Interviewer: Our target is the acyl carrier protein from Burkholderia, and a small helical protein is meant to bind it. The target's sequence reads: MTDTRAGEGMELAAILARVRDALVEFNDDADLAELGNEDSLSDTLESFTHFAFLMSLEEKFNLTIPDHEFTFSKMGTLAAIARVLSRYAKSGPDA
The binder we start from, and so the first incumbent, reads: SSKKEEREKVEEILEEAFVEVLEEYGKFDEEAEELIERIVEEALEEAEDEEELPILVAVRRVLKAAGVEDYIEAMRSFKELIKELQ

Modelled complex:
């Protein structure tokens, strides 16, 4: 459980769990709790909801994702989102 | 052509929706209006393959440029307004 890699601040698994929780809360759709980590969000979310959700993650993680990564192709799954967030999330004092 | 007219309608709907949402958040002024027009045009030109992507890129750029912090609710408002304006 304590197998955290300090160099990145947050483990990918922890980020993924936060992303999933945020997804369920943001969309008010319990079916999204069942979404697989590699399932396409575009097949389930309307495009506006998908983008608004990504923007909410910028706020939750207190970071800004570059425009060129802020796309459906780069953040189209929970796993992909977590990977992008892990690149831009520095060590957080809040943990 | 009819596709050109359709794109112009989308641009007008987006601009109107941005104005209404930014007014709701007290962030609309003449600078915001100019930003909206430019960002919508740029997003429609820079968008990837999807028709909805240009709209979404524009929304993110406008909200960030205008300093709207409650962008989750602002995005939902955009979605509802666009449906009503169509």
């Amino acid at each position: 459980m304590t197998d955290t890699r300090a160099g990145e601040g947050m483990e990918l698994a922890a980020i993924l769990a936060r992303v999933r929780d945020a997804l369920v809360e943001f969309n008010d759709d319990a079916d999204l709790a069942e979404l697989g980590n590699e399932d396409s969000l575009s097949d389930t979310l309307e495009s506006f909801t998908h983008f608004a959700f990504l923007m909410s993650l910028e706020e939750k993680f207190n970071l800004t994702i570059p425009d060129h990564e802020f796309t459906f192709s780069k953040m189209g799954t929970l796993a992909a989102i977590a990977r992008v967030l892990s690149r831009y999330a520095k060590s957080g004092p809040d943990a | 052509s009819s596709k050109k007219e359709e794109r112009e309608k989308v641009e007008e709907i987006l601009e109107e929706a941005f104005v209404e949402v930014l007014e709701e958040y007290g962030k609309f002024d003449e600078e915001a209006e100019e930003l909206i027009e430019r960002i919508v045009e740029e997003a429609l030109e820079e968008a990837e393959d999807e028709e909805e992507l240009p709209i979404l890129v524009a929304v993110r750029r406008v909200l960030k440029a205008a300093g709207v912090e409650d962008y989750i609710e602002a995005m939902r408002s955009f979605k509802e307004l666009i449906k009503e304006l169509q």
Both the structures and the verdicts we discuss are computed: a structure prediction model's interface score decides each outcome, and no assay has measured any of it.

Interviewer: The first design carries E52F + Y71W + I82V. E52 sits on the binder's helix 3, Y71 and I82 on its helix 4. What happens to binding in this variant?

Designer: It likely goes down, so the starting binder stays the incumbent. There, the binder's E52 hydrogen-bonds to target S47, and Y71 bonds to the backbone of target M55 while resting against M55 and E59. I82 has no lasting contact. The model can't place the variant reliably, so no new contacts can be compared. One plausible factor is that phenylalanine can't replace glutamate's side-chain hydrogen bond, but the three substitutions can't be separated.

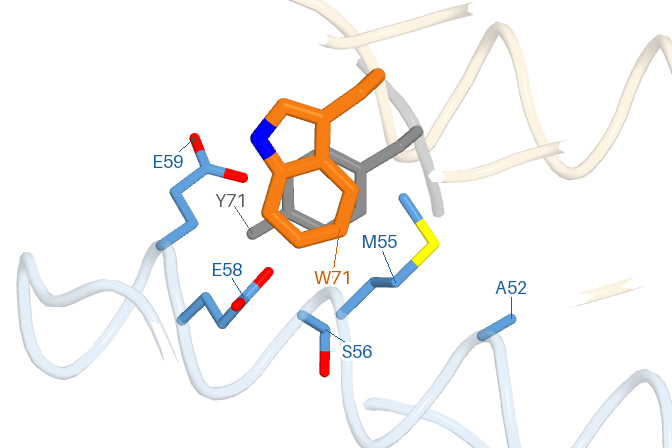
Y71W on the binder, with the old side chain in gray, the new one in orange and target residues A52, M55, S56, E58 and E59 in blue. Each close-up shows one of several predicted models, with close polar atoms joined by dashes; the discussion ignores those that don't recur across predictions.

Interviewer: Now R76L, alone, on helix 4 of the binder. Does R76L weaken binding?

Designer: No, it is predicted to strengthen it, and L76 is carried forward. The contacts say little about why. The old arginine only grazes target F26, and the new leucine only grazes target T49. Elsewhere, the binder's V57 now rests against target D67. The substitution swaps a charged side chain for a greasy one, but the listed contacts don't account for the gain.

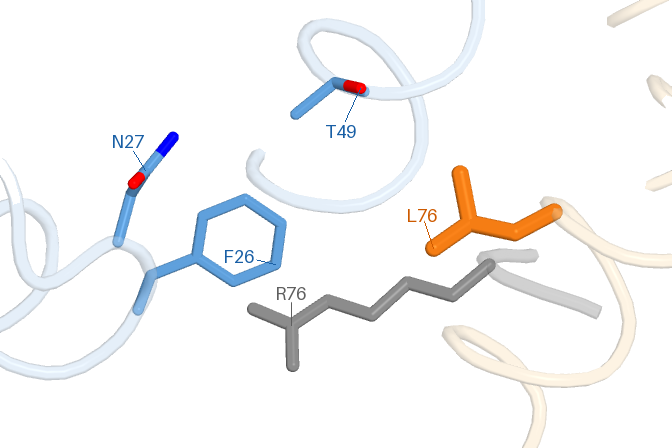
R76L on the binder, near target residues F26, N27 and T49.

Interviewer: With L76 in place, the next design is L56M, in the middle of helix 3. Would it be possible for you to tell me how binding shifts, if at all?

Designer: It shifts upward in the prediction, and M56 joins the incumbent. Leucine and methionine touch the same four target residues: S47, F48, F51 and F72. Both side chains are nonpolar, which suits a patch with three phenylalanines. Since the contacts match, they can't tell us why methionine comes out ahead.

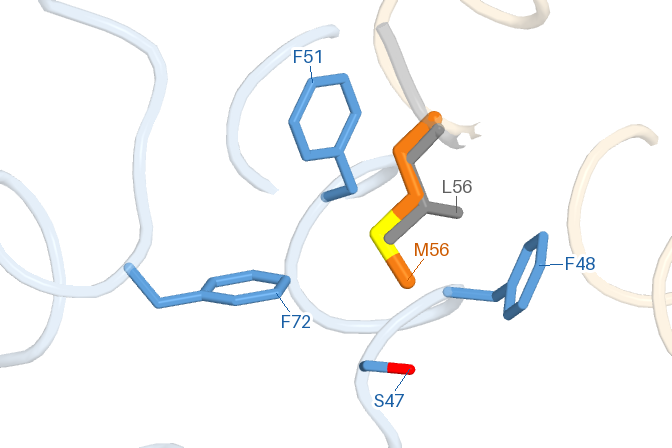
L56M on the binder, against target residues S47, F48, F51 and F72.

Interviewer: Then M56F + M75H, one substitution on each of helices 3 and 4. Would you expect the pair to loosen this binder's hold on the target?

Designer: Yes, it loosens by a large margin in the prediction, and the incumbent keeps both methionines. M56 covers target S47, F48, F51 and F72, while M75 packs against target F48, F51 and A52. The variant gets no dependable placement. Histidine is more polar than methionine, which probably suits that greasy surface poorly. Still, the pair is tested together, so neither change can be given the blame.

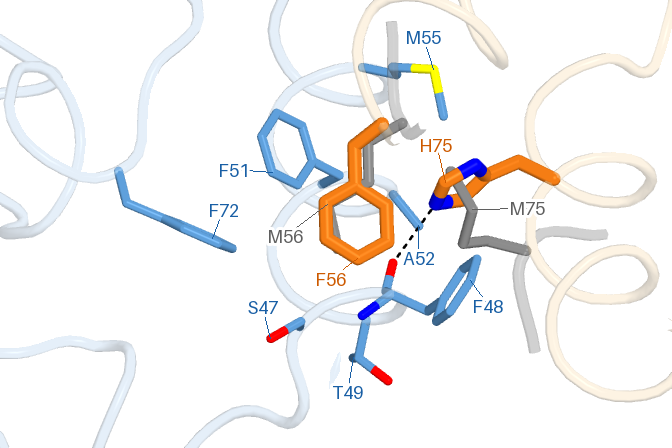
M56F and M75H on the binder, near target residues S47, F48, T49, F51, A52, M55 and F72.

Interviewer: Here is a single substitution on helix 3: L53F. Is the L53F variant going to bind the target worse?

Designer: Yes, worse, according to the model, so L53 stays. That may surprise a reader who counts contacts. The leucine touches target F51 and T71, whereas the phenylalanine reaches H50, F51, L54, F70, T71, F72 and M75 on the target. Meanwhile, the binder's M56 lets go of target F72, and its K64 loses a salt bridge with target E58. Perhaps the bulkier ring gains its contacts at its neighbors' expense in this setting.

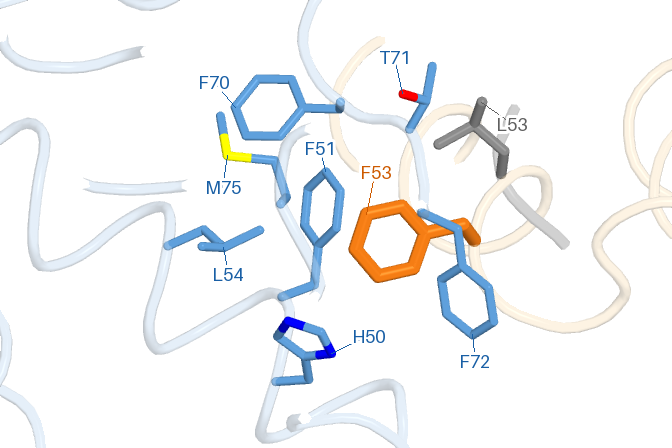
L53F on the binder, among target residues H50, F51, L54, F70, T71, F72 and M75.

Interviewer: Next comes E52A + K64E + I72M: two positions on helix 3 and one on helix 4. If these were the only differences from the incumbent, would binding remain the same?

Designer: No, it would decrease, and the predicted drop is large. The incumbent is unchanged. Its E52 hydrogen-bonds to target S47, its K64 forms a salt bridge with target E58, and its I72 packs against target F26, A52 and F53. The model finds no pose for the variant that it trusts. K64E puts a negative charge where a positive one faces the target's glutamate, so repulsion is a likely contributor, though its share can't be isolated.

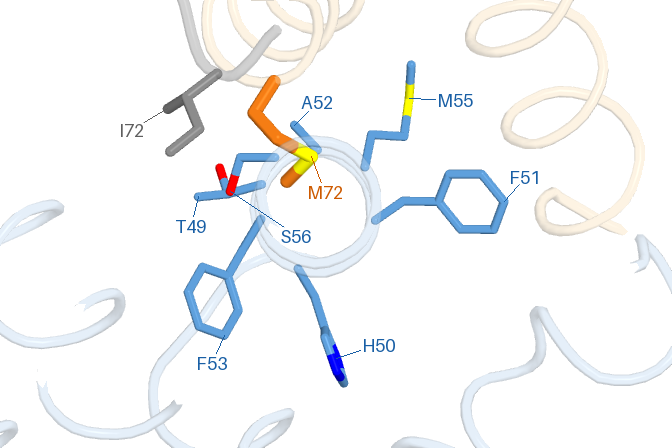
I72M on the binder, with the variant laid onto the earlier design's pose, near target residues T49, H50, F51, A52, F53, M55 and S56.

Interviewer: The following design combines E52Q + L53I + R60K on helix 3 with E69N in the loop before helix 4. What happens to binding in that variant?

Designer: It likely goes down, and steeply, so none of the four is kept. R60 is the busiest residue here: it packs on target F51, M55 and F70, forms salt bridges with target E58 and D67, and hydrogen-bonds to the backbone of target I65. E52 bonds to target S47, L53 touches target F51 and T71, and E69 sits uncomfortably near the like-charged target E59. The variant's pose is unreliable. Lysine keeps the positive charge but has fewer hydrogen-bonding groups than arginine, which may matter at position 60. With four changes at once, that stays a guess.

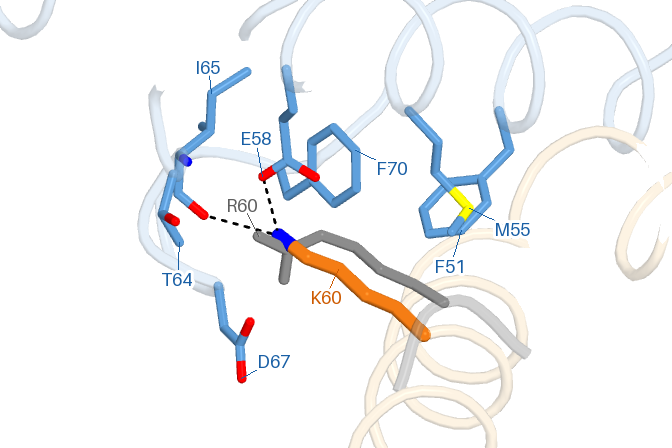
R60K on the binder, near target residues F51, M55, E58, T64, I65, D67 and F70.

Interviewer: Consider E69Y + K79R, in the loop and on helix 4. Does this pair weaken binding?

Designer: Yes, it does in the prediction, and the incumbent holds. The contacts would not suggest it. E69 lies near target E59 with the same charge, and Y69 instead packs against that residue. At position 79, lysine and arginine both form a salt bridge with target E46 and pack on target F48. Nothing listed explains the loss, and the two substitutions aren't tested apart.

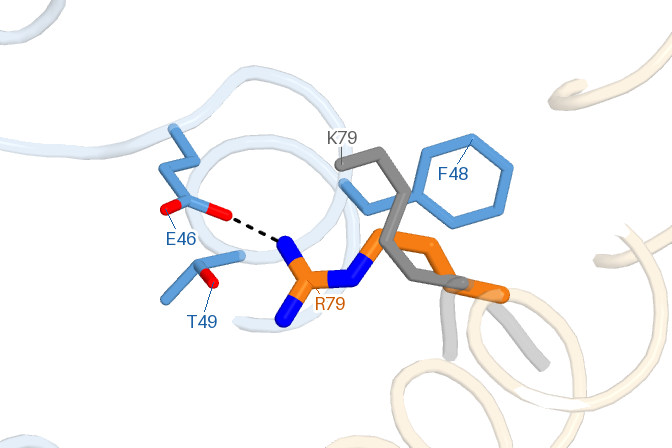
K79R on the binder, near target residues E46, F48 and T49.

Interviewer: Back on helix 3, we have R60N + K64L. Would it be possible for you to tell me how binding shifts, if at all, with this variant?

Designer: It shifts downward, far downward by the model's reckoning, and R60 and K64 both stay. In the incumbent, R60 pairs with target E58 and D67 and also holds target F51, M55, F70 and the backbone of I65. K64 pairs with target E58 as well. The variant has no trustworthy pose. Both replacements are uncharged, so losing positive charge beside target acids is the likely problem, with the split between them unknown.

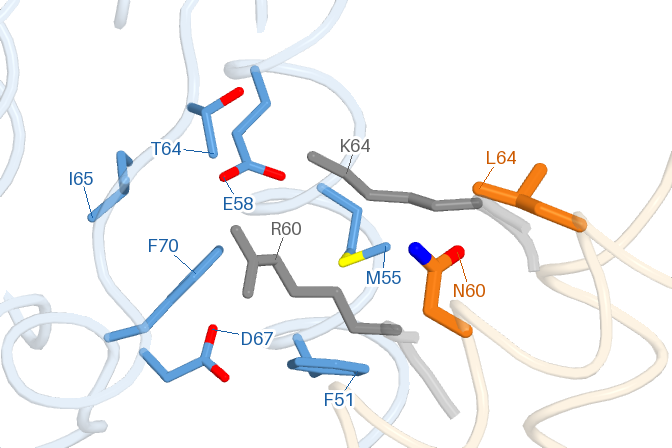
R60N and K64L on the binder, near target residues F51, M55, E58, T64, I65, D67 and F70.

Interviewer: Now E51D + V57A + M75F, placed in a loop, on helix 3 and on helix 4. Would you expect this design to loosen the binder's hold on the target?

Designer: No, the model expects it to tighten, and all three substitutions are carried forward. D51, like E51 before it, has no lasting target contact. A57 gives up V57's packing on target D67 and merely brushes F51. F75 keeps M75's contacts with target F48, F51 and A52 and adds M55. The binder's Y71 also gains hydrogen bonds to target E58 and to the backbone of M55. A large aromatic side chain plausibly suits the nonpolar surface under position 75, but the trio shares the credit.

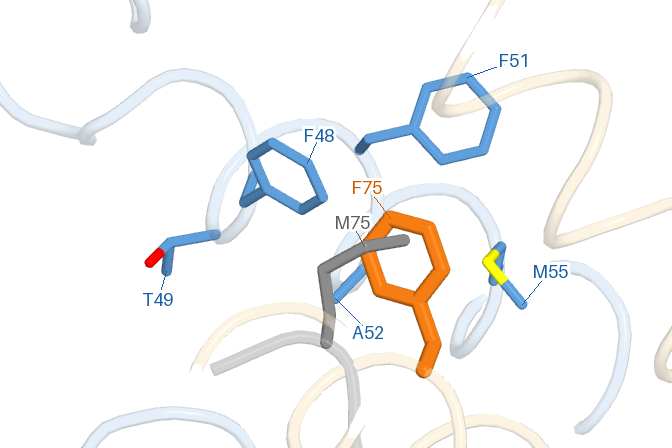
M75F on the binder, near target residues F48, T49, F51, A52 and M55.

Interviewer: On that new incumbent, the next design is A57L + R60T, both on helix 3. Is it going to bind the target worse?

Designer: Yes, worse, in the prediction, so A57 and R60 remain. L57 does pack on target F51, which A57 only brushes. T60, however, keeps just target M55 from R60's long list, losing both salt bridges and the bond to the backbone of I65. The binder's L53 also leaves target F72, and Y71 trades its bonds to E58 and the M55 backbone for one to E59. Threonine is short and uncharged, which probably explains the lost salt bridges, though the pair's effects can't be divided.

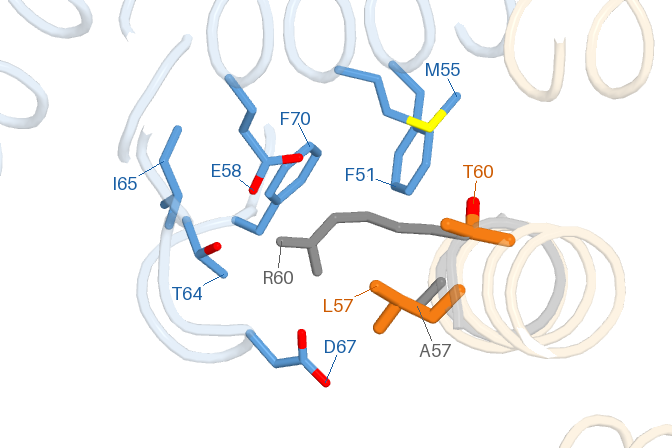
R60T and A57L on the binder, near target residues F51, M55, E58, T64, I65, D67 and F70.

Interviewer: K79Y is a lone substitution on helix 4. If it were the only difference from the incumbent, would binding remain the same?

Designer: No, it would decrease, the model predicts, and K79 stays. The lysine forms a salt bridge with target E46 and packs on target F48. The tyrosine does neither, and only grazes target S47. Binder L53 loses target F72, and Y71 loses its bonds to target E58 and the M55 backbone. A neutral tyrosine can't replace lysine's charge pairing with E46, a likely part of the cost.

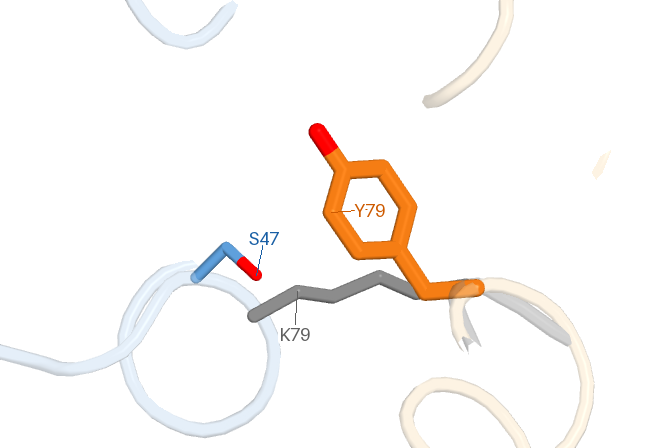
K79Y on the binder, with the old binder laid onto the new pose, near target residue S47.

Interviewer: Now four together: L53F + M56F on helix 3 and I72L + S77R on helix 4. What happens to binding in this variant?

Designer: It likely goes up, and all four enter the incumbent. F53 keeps L53's contacts with target F51, T71 and F72 and adds H50 and L54. F56 holds target S47, F48 and F51 but gives up F72. L72 drops M55, gains A52 and keeps S56 and E59, while R77 touches nothing steadily. L76 now packs on target F48. There are losses too: K64's salt bridge with target E58, and Y71's bond to the M55 backbone and packing on E59. Aromatic side chains plausibly suit the target's own phenylalanines, but the set can't be split. L53F alone scores worse in an earlier incumbent, so the surroundings appear to matter.

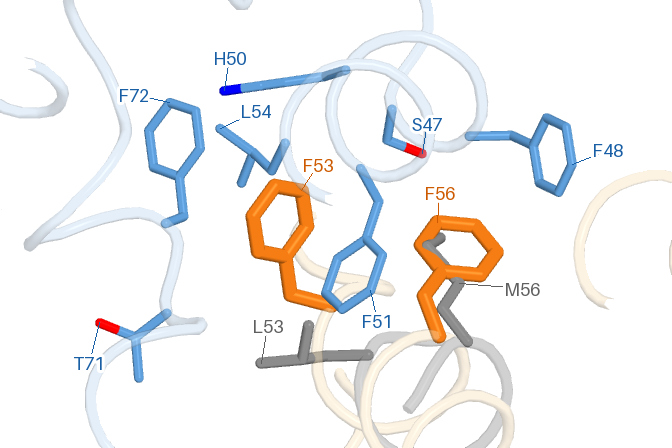
L53F and M56F on the binder, near target residues S47, F48, H50, F51, L54, T71 and F72.

Interviewer: Next is S1M + E69K, at the very start of the chain and in the loop before helix 4. Does it weaken binding?

Designer: No, predicted binding looks unaffected, and the incumbent stays as it is. None of the old or new side chains at these positions has a lasting target contact. Elsewhere, Y71 now packs on target E58, while E52 loses its hydrogen bond to target S47 and L72 loses target E59. Those shifts leave the prediction about level.

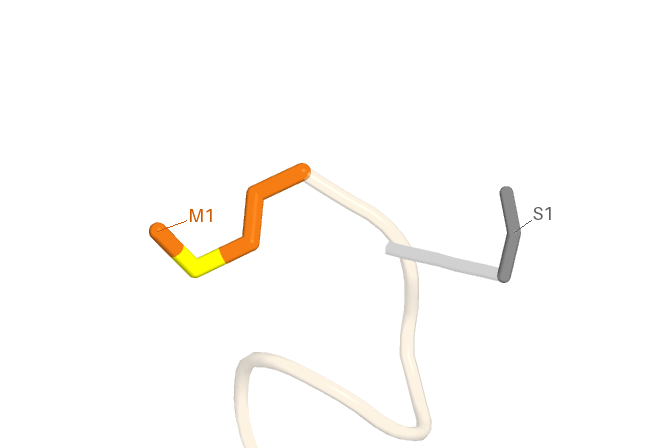
S1M on the binder, with the old binder laid onto the new pose and no target residue close enough to be drawn.

Interviewer: Then A57F + K64Q on helix 3, with L76Y on helix 4. Would it be possible for you to tell me how binding shifts, if at all?

Designer: It shifts downward in the prediction, and all three are set aside. Two of the new side chains gain contacts: F57 keeps target F51 and adds D67, and Y76 keeps target F48 and adds A52. Q64, by contrast, only grazes target E58 and T64, where K64 has a salt bridge with D67. Glutamine is neutral, so the lost charge pairing may contribute, but the substitutions arrive together.

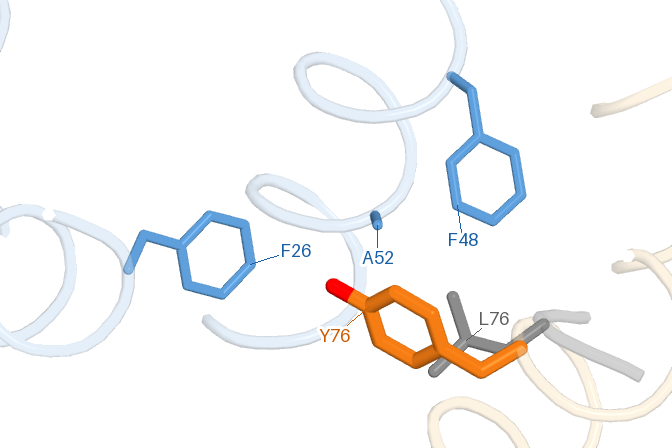
L76Y on the binder, near target residues F26, F48 and A52.

Interviewer: R60M changes one residue on helix 3. Would you expect R60M to loosen this binder's hold on the target?

Designer: Yes, it loosens dramatically in the model, and R60 stays. This time the substitution stands alone, so the predicted loss belongs to position 60. The arginine packs on target F51, M55 and F70, pairs with E58 and D67, and bonds to the backbone of I65. The methionine variant has no pose worth trusting. Methionine is nonpolar and uncharged, so it can't form those salt bridges, the likeliest reason for the drop.

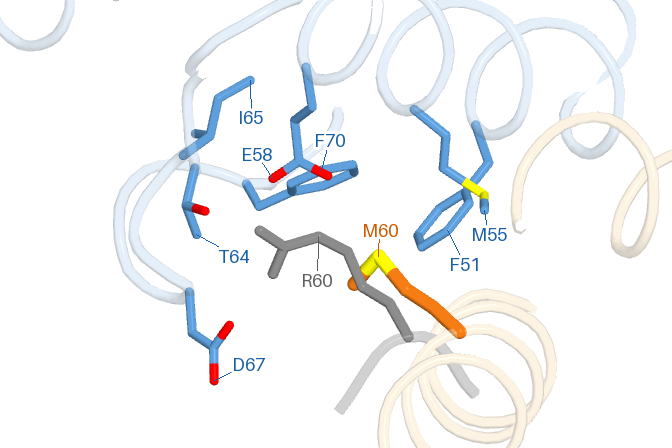
R60M on the binder, near target residues F51, M55, E58, T64, I65, D67 and F70.

Interviewer: And F18L + D70N, on helix 1 and in the loop before helix 4. Is this variant going to bind the target worse?

Designer: No, better, the model predicts, and both substitutions are kept. Position 18 has no lasting target contact with either side chain. D70 sits near target E59, negative beside negative, and N70 only lightly touches that residue. Removing the like charge may ease repulsion, although F18L comes along and its share is unknown.

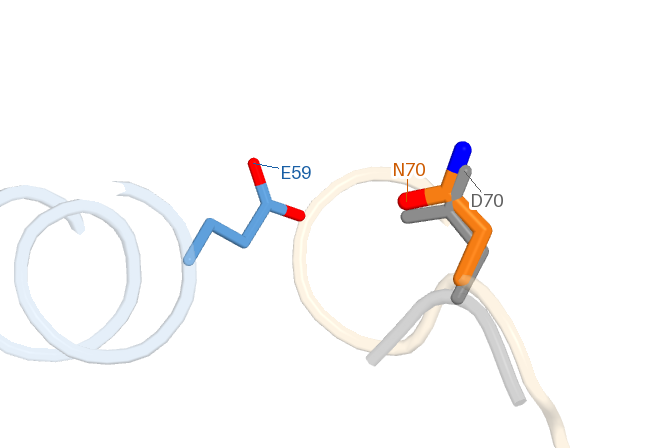
D70N on the binder, near target residue E59.

Interviewer: That closes the series. Which design stands as the overall best?

Designer: The one just described, predicted to be far better than the starting binder. Its sequence reads: SSKKEEREKVEEILEEALVEVLEEYGKFDEEAEELIERIVEEALEEAEDEDEFPIFAAVRRVLKAAGVENYLEAFLRFKELIKELQ

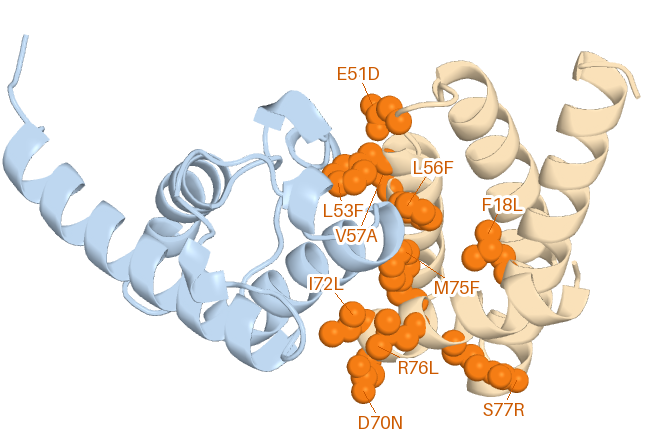
The whole final complex, with the target in pale blue, the binder in pale orange and the side chains that differ from the start as orange spheres.

Interviewer: So what does this target want from a binder?

Designer: The predictions favor a greasy, largely aromatic face bordered by positive charge. The target's F48 and F51 anchor that face. In the final design, binder F53, F56 and F75 cover them, with L76 on F48 and L72 beside A52 and S56. Phenylalanine at 53 and 56 is favored only in company, since L53F alone loses and M56F loses alongside M75H. At 75, phenylalanine appears in a winning set and histidine in a losing one. Leucine at 76 wins by itself.

The clearest requirement is arginine at 60, between target E58 and D67. Methionine alone is predicted to cost a great deal there, and lysine, asparagine and threonine all appear in losing sets. Lysine at 79 also looks worth keeping: tyrosine alone loses, and arginine loses in a pair. Keeping lysine at 64 is a weaker suggestion, because its replacements are never tested alone and its salt bridges come and go.

Small alanine at 57 is favored over leucine or phenylalanine, again only from combined changes. Glutamate at 52 and tyrosine at 71 are reasonable to retain, as every set that replaces them loses, but neither is isolated.

As for what to avoid, the predictions speak against removing positive charge near the target's E58 and D67, and against a polar histidine on the phenylalanine patch. They also hint that a negative charge at 70, close to target E59, is best avoided. And more contacts alone don't guarantee a better prediction, as L53F shows.